# A nanobody against a YlbF family regulator

The target was a YlbF family regulator from Eubacterium cellulosolvens.

Target sequence: MDEVTVKLQELINAMKKSEDYVRYRELEAKLNNDPEMRQRIDQYRQRVFDMQQADRDLFEETDYVLHEFNTLLTEQTASDFLDAEGAVCRMIQRVVDAINREVDVKIPRV

Starting nanobody, numbered sequentially: QVQLVESGGGLVQAEGSLRLSCLVSGDILSRALAGWYRQAPGKQREFVARIFLYDNTGYADSVRGRFTISKDNSKKTLYLQMGSLQPEDTAVYYCRLGGRGSYWGQGTQVTVSS

Computed backbone of the complex, before any changes:
Amino acid sequence: MDEVTVKLQELINAMKKSEDYVRYRELEAKLNNDPEMRQRIDQYRQRVFDMQQADRDLFEETDYVLHEFNTLLTEQTASDFLDAEGAVCRMIQRVVDAINREVDVKIPRV
Amino acid sequence: QVQLVESGGGLVQAEGSLRLSCLVSGDILSRALAGWYRQAPGKQREFVARIFLYDNTGYADSVRGRFTISKDNSKKTLYLQMGSLQPEDTAVYYCRLGGRGSYWGQGTQVTVSS
């Protein structure tokens, strides 16, 4: 196993030990004990993913979706989970951006 | 109460670049649908770009490849990087946050001279 692969595994492990990731996993586990809320969160996320496939103005469609899911999105557990998911996604994006910026090319070394 | 304040507009020559900023009051940018619109004199306001969950982006055909929307949640700021500007890009640019009771900024003027 080359040095890049070894260091990548170390980075992955550090990300999994981060406060953001630990919180995300704790909230995920809490949702596993509330299948109705978990299903509604999954429905919301699916609607947003489907809507975002269009490369166009989404503001009217988004207002409709947010109104439909308003009760869910104001519940503390759902709000906390979505915030934690966002934090993990931002952490991943920071790592990707740093790699792309510092290595100077988007092609892996061979 | 969400307030949006645009900045970064101005006069620029054709083929130039500008970066617009939209400062968002409150901690709502990370989950909001956010975007930019523009209105040229005598025309209807039109969509320019949007960014939503997982930083998924969308662009009007007229700006695709020339403009880049982005955000920095820690600075509570939405950005529009505009490149290869043409006189047709001259307009008042507005930022918008979606959701219940859509929020708009007051706009910033961009003028592209030939």

All structures and binding effects here were inferred by computer prediction, and none was measured.

## CDR2 and the neighboring loops

For the first trial, R50F/T57Y, we expected weaker binding than the starting design's. Binder R50 had hydrogen-bonded to the backbone of target A54 and R56, which phenylalanine cannot do, while binder T57 only grazed the target. The variant could not be placed reliably, so the start remained the reference.

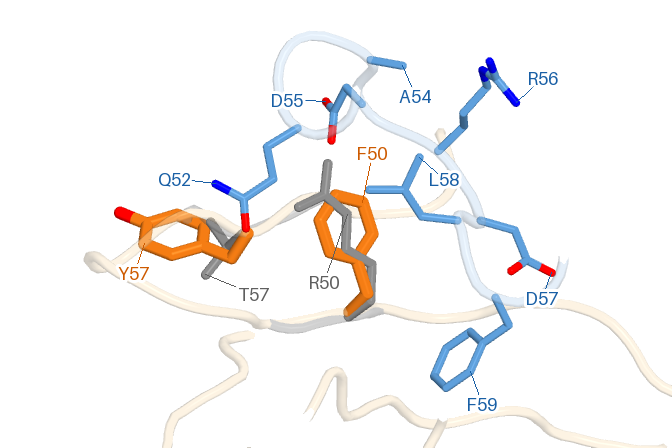
R50F/T57Y laid onto the earlier pose near target A54, R56 and L58, with old side chains gray, new ones orange and target residues blue. Dashes in these pictures mark polar contacts in a single prediction; some don't hold up in repeat predictions, and the text doesn't count them.

The binder with D55G/G99Y was predicted to bind less avidly than the reference. In CDR2, D55 had no lasting contact, but in CDR3 the backbone of G99 bonded to target D63. Tyrosine may have disturbed that backbone, though the variant's position was too uncertain to tell.

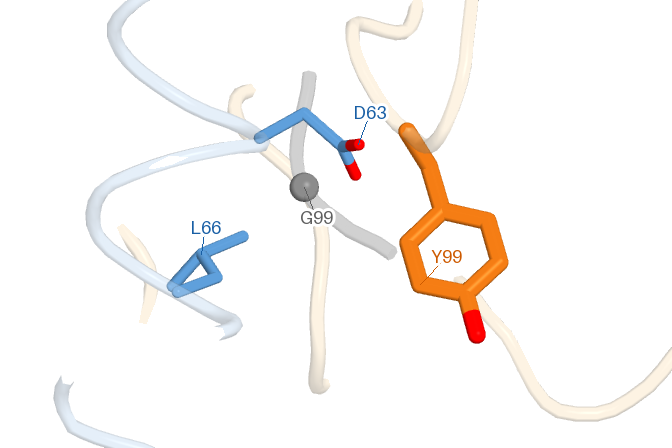
G99Y beside target D63 and L66.

Scoring S30N/G99T suggested better binding. In CDR1, S30 had made no steady contact, whereas the longer amide of N30 hydrogen-bonded to target D83 and R90. Binder T99 gave up the bond to target D63 and just brushed L66, and binder Y54 lost its bond to target R45. The new CDR1 bonds plausibly outweighed these losses, and the pair entered the reference.

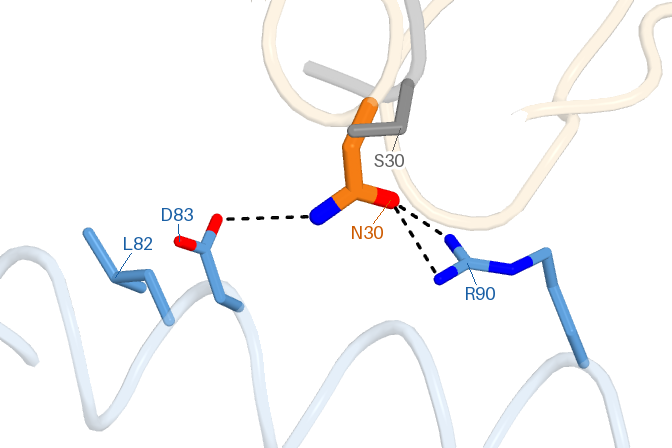
S30N beside target L82, D83 and R90.

The computed effect of R50L/D55N was a large reduction in binding. Binder D55 had by now settled against target R90, and asparagine removed its complementary charge. Leucine, like phenylalanine earlier, could not supply the hydrogen bonds of binder R50. No dependable complex emerged to distinguish these explanations.

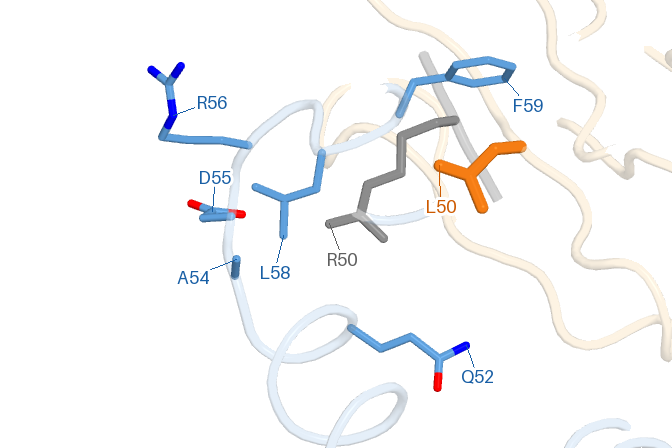
R50L near target A54, R56 and L58.

After L33G/Y59K, predicted affinity was lower. In CDR1, L33 had rested on target L58, F59 and T62, a largely nonpolar patch that glycine has no side chain to cover. Binder Y59 had bonded to target D55 through its backbone, so the part played by lysine was unclear, as was the variant's orientation.

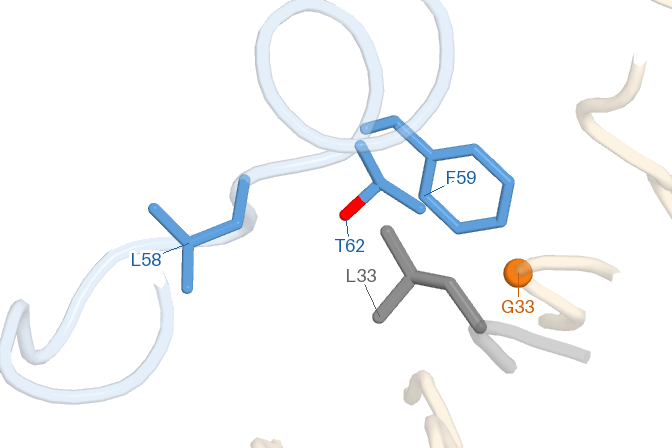
L33G facing target L58, F59 and T62.

## CDR1 and the central contacts

For N30G/A34P/R96K, we expected much weaker binding than the reference's. Glycine removed the amide that bonded to target D83 and R90, proline restricted the CDR1 backbone, and lysine replaced a CDR3 arginine lying against target F59. Any of these could have mattered, and the model found no convincing arrangement.

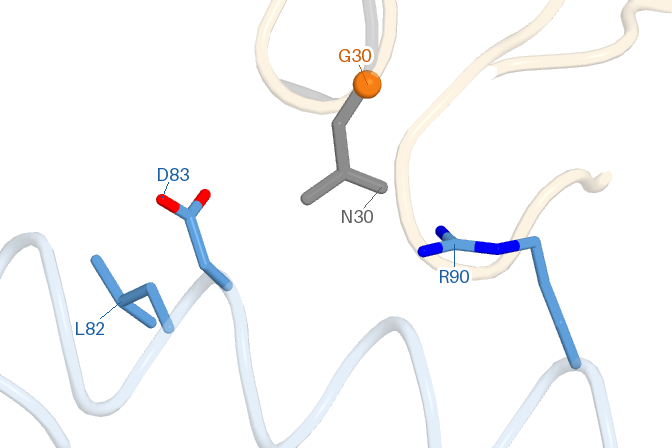
N30G laid onto the earlier pose near target D83 and R90.

The T57D/G98F binder was predicted to bind less avidly. Binder T57 had lain near target D55, where another acid might be repelled. In CDR3, G98 had skimmed target F59 and L66, perhaps leaving too little room for a ring. Both ideas remained guesses without a trustworthy structure.

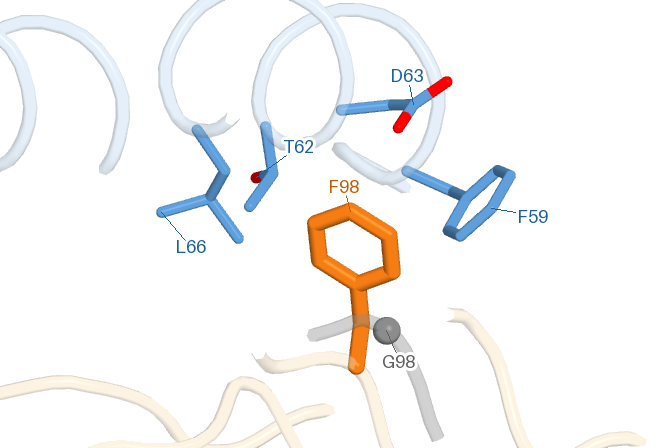
G98F near target F59, T62, D63 and L66.

Scoring R31A/T99V suggested poorer binding, with no settled placement. Binder R31 had formed a salt bridge with target D83 and a hydrogen bond with S79, both impossible for alanine. That seemed the likelier cost, since valine resembles threonine in shape and binder T99 hardly met the target.

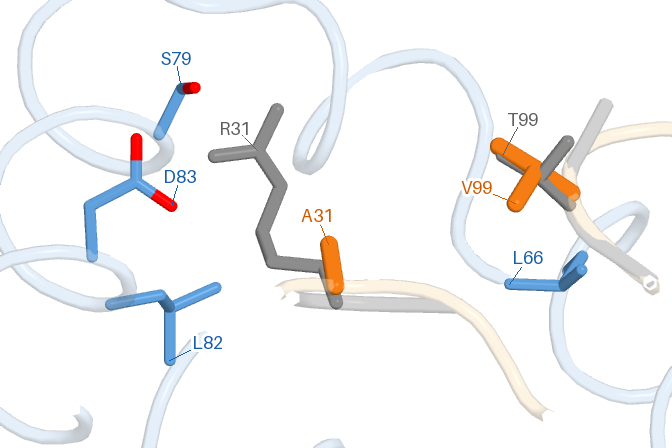
R31A/T99V laid onto the earlier pose near target L66, S79 and D83.

The modelled effect of N30M/L53Y/G98Y was a large reduction in binding. Methionine lacked the hydrogen-bonding amide of binder N30. Tyrosines replaced binder L53, which sat against target Y44 and V48, and the tiny G98. The complex was too ill-defined to apportion the loss.

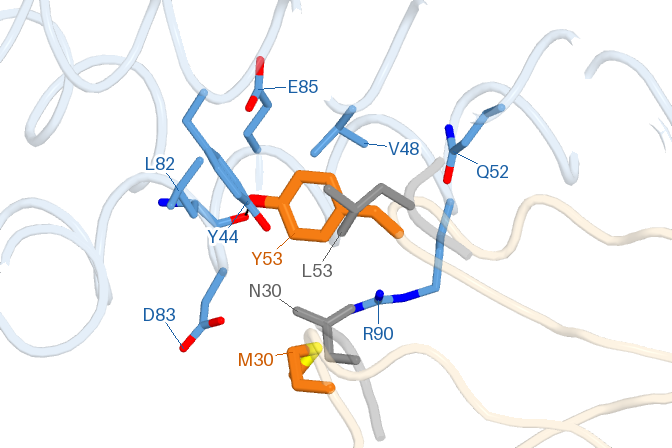
L53Y and N30M near target Y44, V48, D83 and R90.

After Y54I/D55Y, predicted affinity was far lower. Binder Y54 had bonded to target E85 and leaned on C89, while binder D55 lay against target R90. The substitutions removed a ring, a hydroxyl and a charge from those sites, a plausible cost that no reliable structure confirmed.

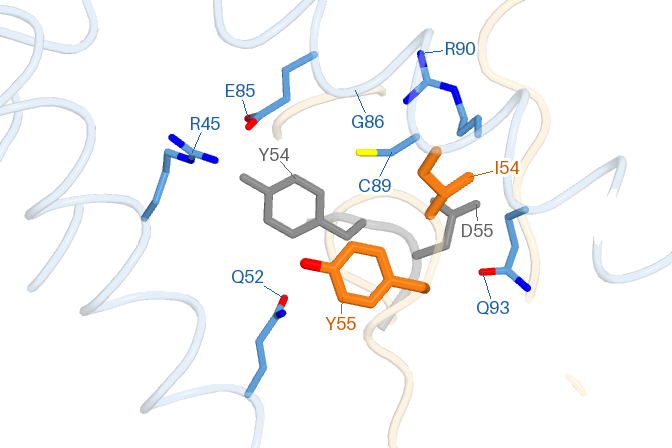
Y54I/D55Y laid onto the earlier pose near target E85, C89 and R90.

For R31L/F52Y/L53A, we expected much weaker binding, and the binder's location was uncertain. Leucine could not keep the salt bridge to target D83. Binder F52, nestled among target V48, M51, Q52 and T62, acquired a hydroxyl that might be awkward to bury, and alanine offered less surface to target Y44 and V48.

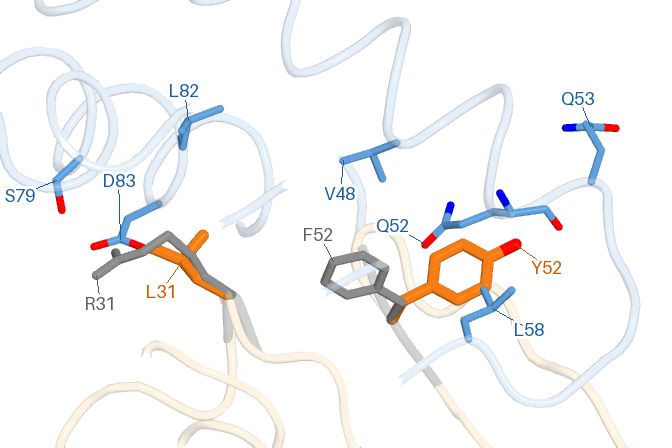
F52Y and R31L laid onto the earlier pose near target V48, Q52, S79 and D83.

## CDR3 and the flanking contacts

The binder with G35A/R100Y was predicted to bind more avidly than the reference. In CDR3, R100 had bonded to target N70 and touched T74. Tyrosine kept a bond to N70 while lying along target L66, H67 and N70, and the backbone of binder G101 gained a bond to target D63. Binder A35 added a methyl against target F59. Either gain in packing could have helped, and both substitutions were carried forward.

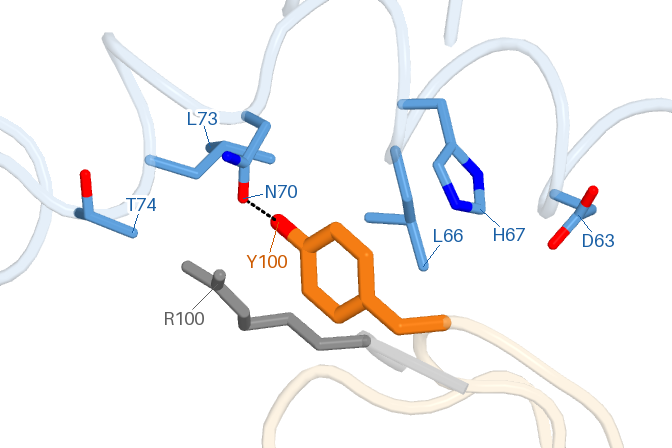
R100Y beside target L66, H67, N70 and T74.

Scoring L53W/Y100R suggested much poorer binding. It removed the binder ring lying along target L66 and H67 and enlarged the residue facing target Y44 and V48. With no credible complex, the two effects could not be separated.

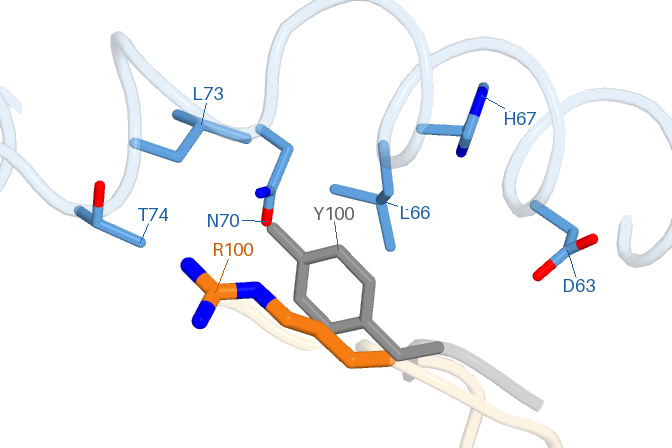
Y100R near target L66, H67, N70 and T74.

The computed effect of L33I/Y54R was a reduction in binding, and the binder shifted. Its I33 touched target F59, T62 and D63 but no longer L58. Binder R54 lost tyrosine's contacts with target E85 and C89 and sat near the likewise positive R90, suggesting repulsion. Despite some new contacts elsewhere, binder N30 and R31 lost their polar links to target D83.

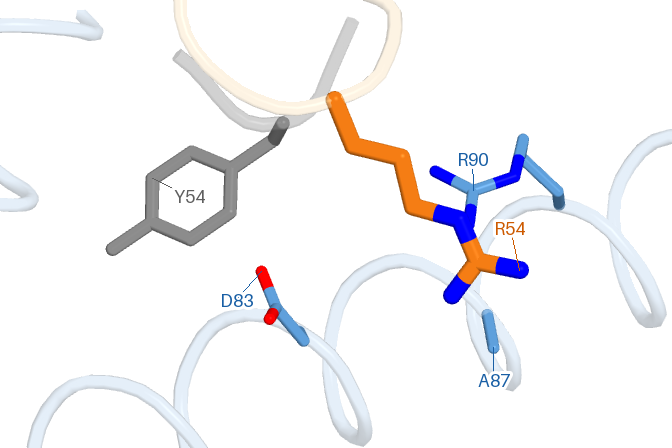
Y54R near target D83, A87 and R90, with the old binder laid onto the new pose.

After T99Y/Y100R, predicted affinity was lower. Binder Y99 made firmer contact with target L66 than threonine had, but R100 only skimmed the helix, and binder G101 lost its bond to target D63. A ring at 99 apparently did not replace one at 100.

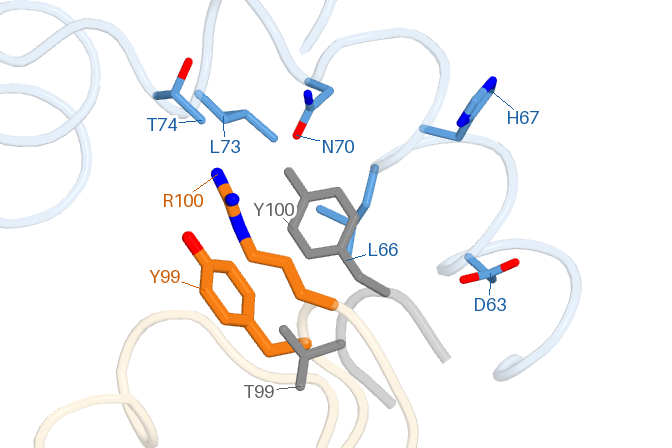
T99Y/Y100R beside target L66, H67, N70 and L73.

For G101S/S102V, we expected much weaker binding. Binder G101 had bonded to target D63 through its backbone, while S102 only brushed target F59. The loop may have needed glycine's flexibility or serine's small polar side chain, but the variant's placement was too doubtful to say.

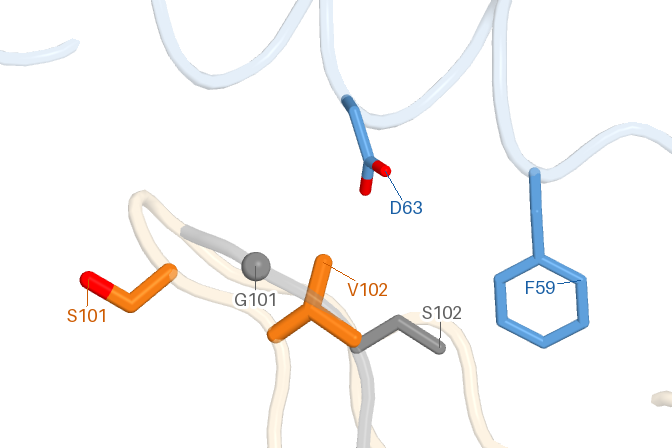
G101S/S102V near target F59 and D63.

## The surface around target F59 and T62

The A35G/L53W/G98S binder was predicted to bind far more avidly, and became the reference. Binder W53 traded leucine's contacts with target Y44 and Q52 for packing on T62 and a backbone bond to R90, while keeping V48. Binder S98 hydrogen-bonded to target D63, which glycine had not done, and G35 eased away from target F59. Binder N30 lost its bond to target D83 but packed against R90. Since L53W had also appeared in a variant predicted to bind much more weakly, its value may have depended on the surrounding residues.

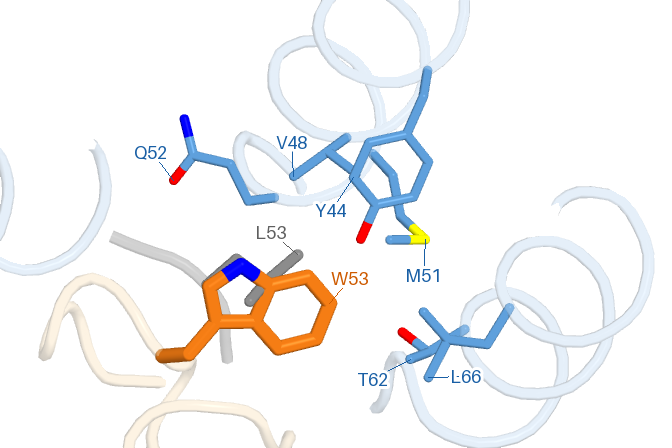
L53W among target Y44, V48, M51 and T62.

Scoring L33Y/T99W suggested much poorer binding. Binder Y33 kept leucine's packing and added hydrogen bonds to target D57 and the backbone of L58 and F59, while W99 pressed on target L66. However, binder Y37 and R50 lost contact with target F59, and binder N30 stopped packing on target R90. The larger rings may have displaced their neighbors, though the contacts did not fully explain so large a drop.

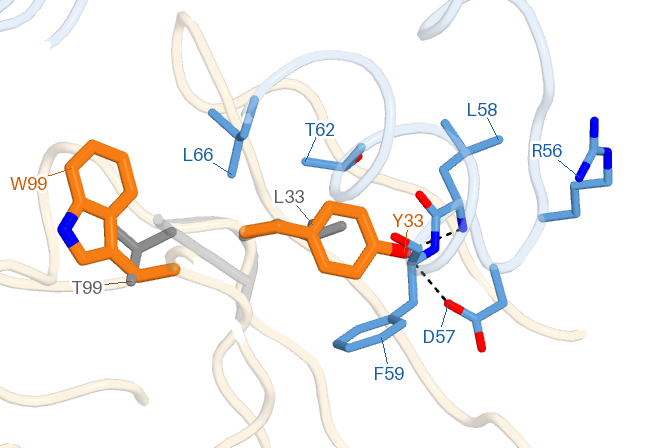
L33Y/T99W near target D57, L58, F59 and L66.

## What the target wants

The best design was the reference from the A35G/L53W/G98S trial. It carried S30N/L53W/G98S/G99T/R100Y, had a confidently modelled interface, and was predicted to bind far better than the start.

Final sequence: QVQLVESGGGLVQAEGSLRLSCLVSGDILNRALAGWYRQAPGKQREFVARIFWYDNTGYADSVRGRFTISKDNSKKTLYLQMGSLQPEDTAVYYCRLSTYGSYWGQGTQVTVSS

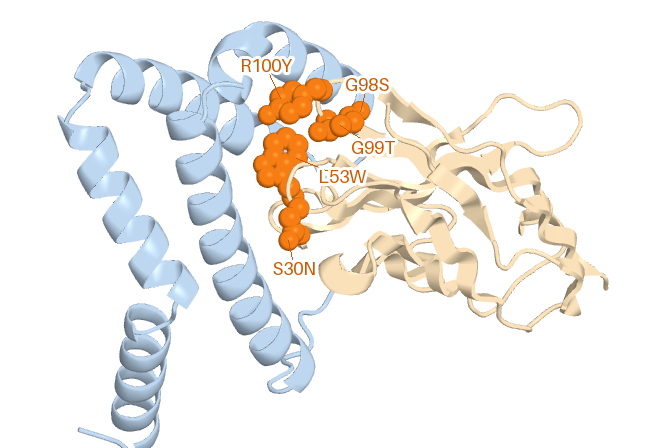
The final complex, with the target pale blue, the binder pale orange and side chains that differ from the start as orange spheres.

Substitutions always came in groups, so preferences at single positions remained inferences. The predictions favored a nonpolar center, with binder L33 and Y37 on target F59 and the aromatic F52, W53 and Y54 around target V48. In CDR3, they favored Y100, which ended up against target L73.

Around that center they favored matched polar groups. Binder R31 paired with target D83, N30 and D55 met target R90, and R50 bonded to the backbone of target A54 and R56. Target D63 took a salt bridge from binder R96 and hydrogen bonds from the small S98 and S102.

The predictions disfavored variants with nonpolar replacements for binder R31 or R50, a positive charge near target R90, or rings at binder positions 33, 98 or 99. New contacts did not ensure better predicted binding when established ones were lost.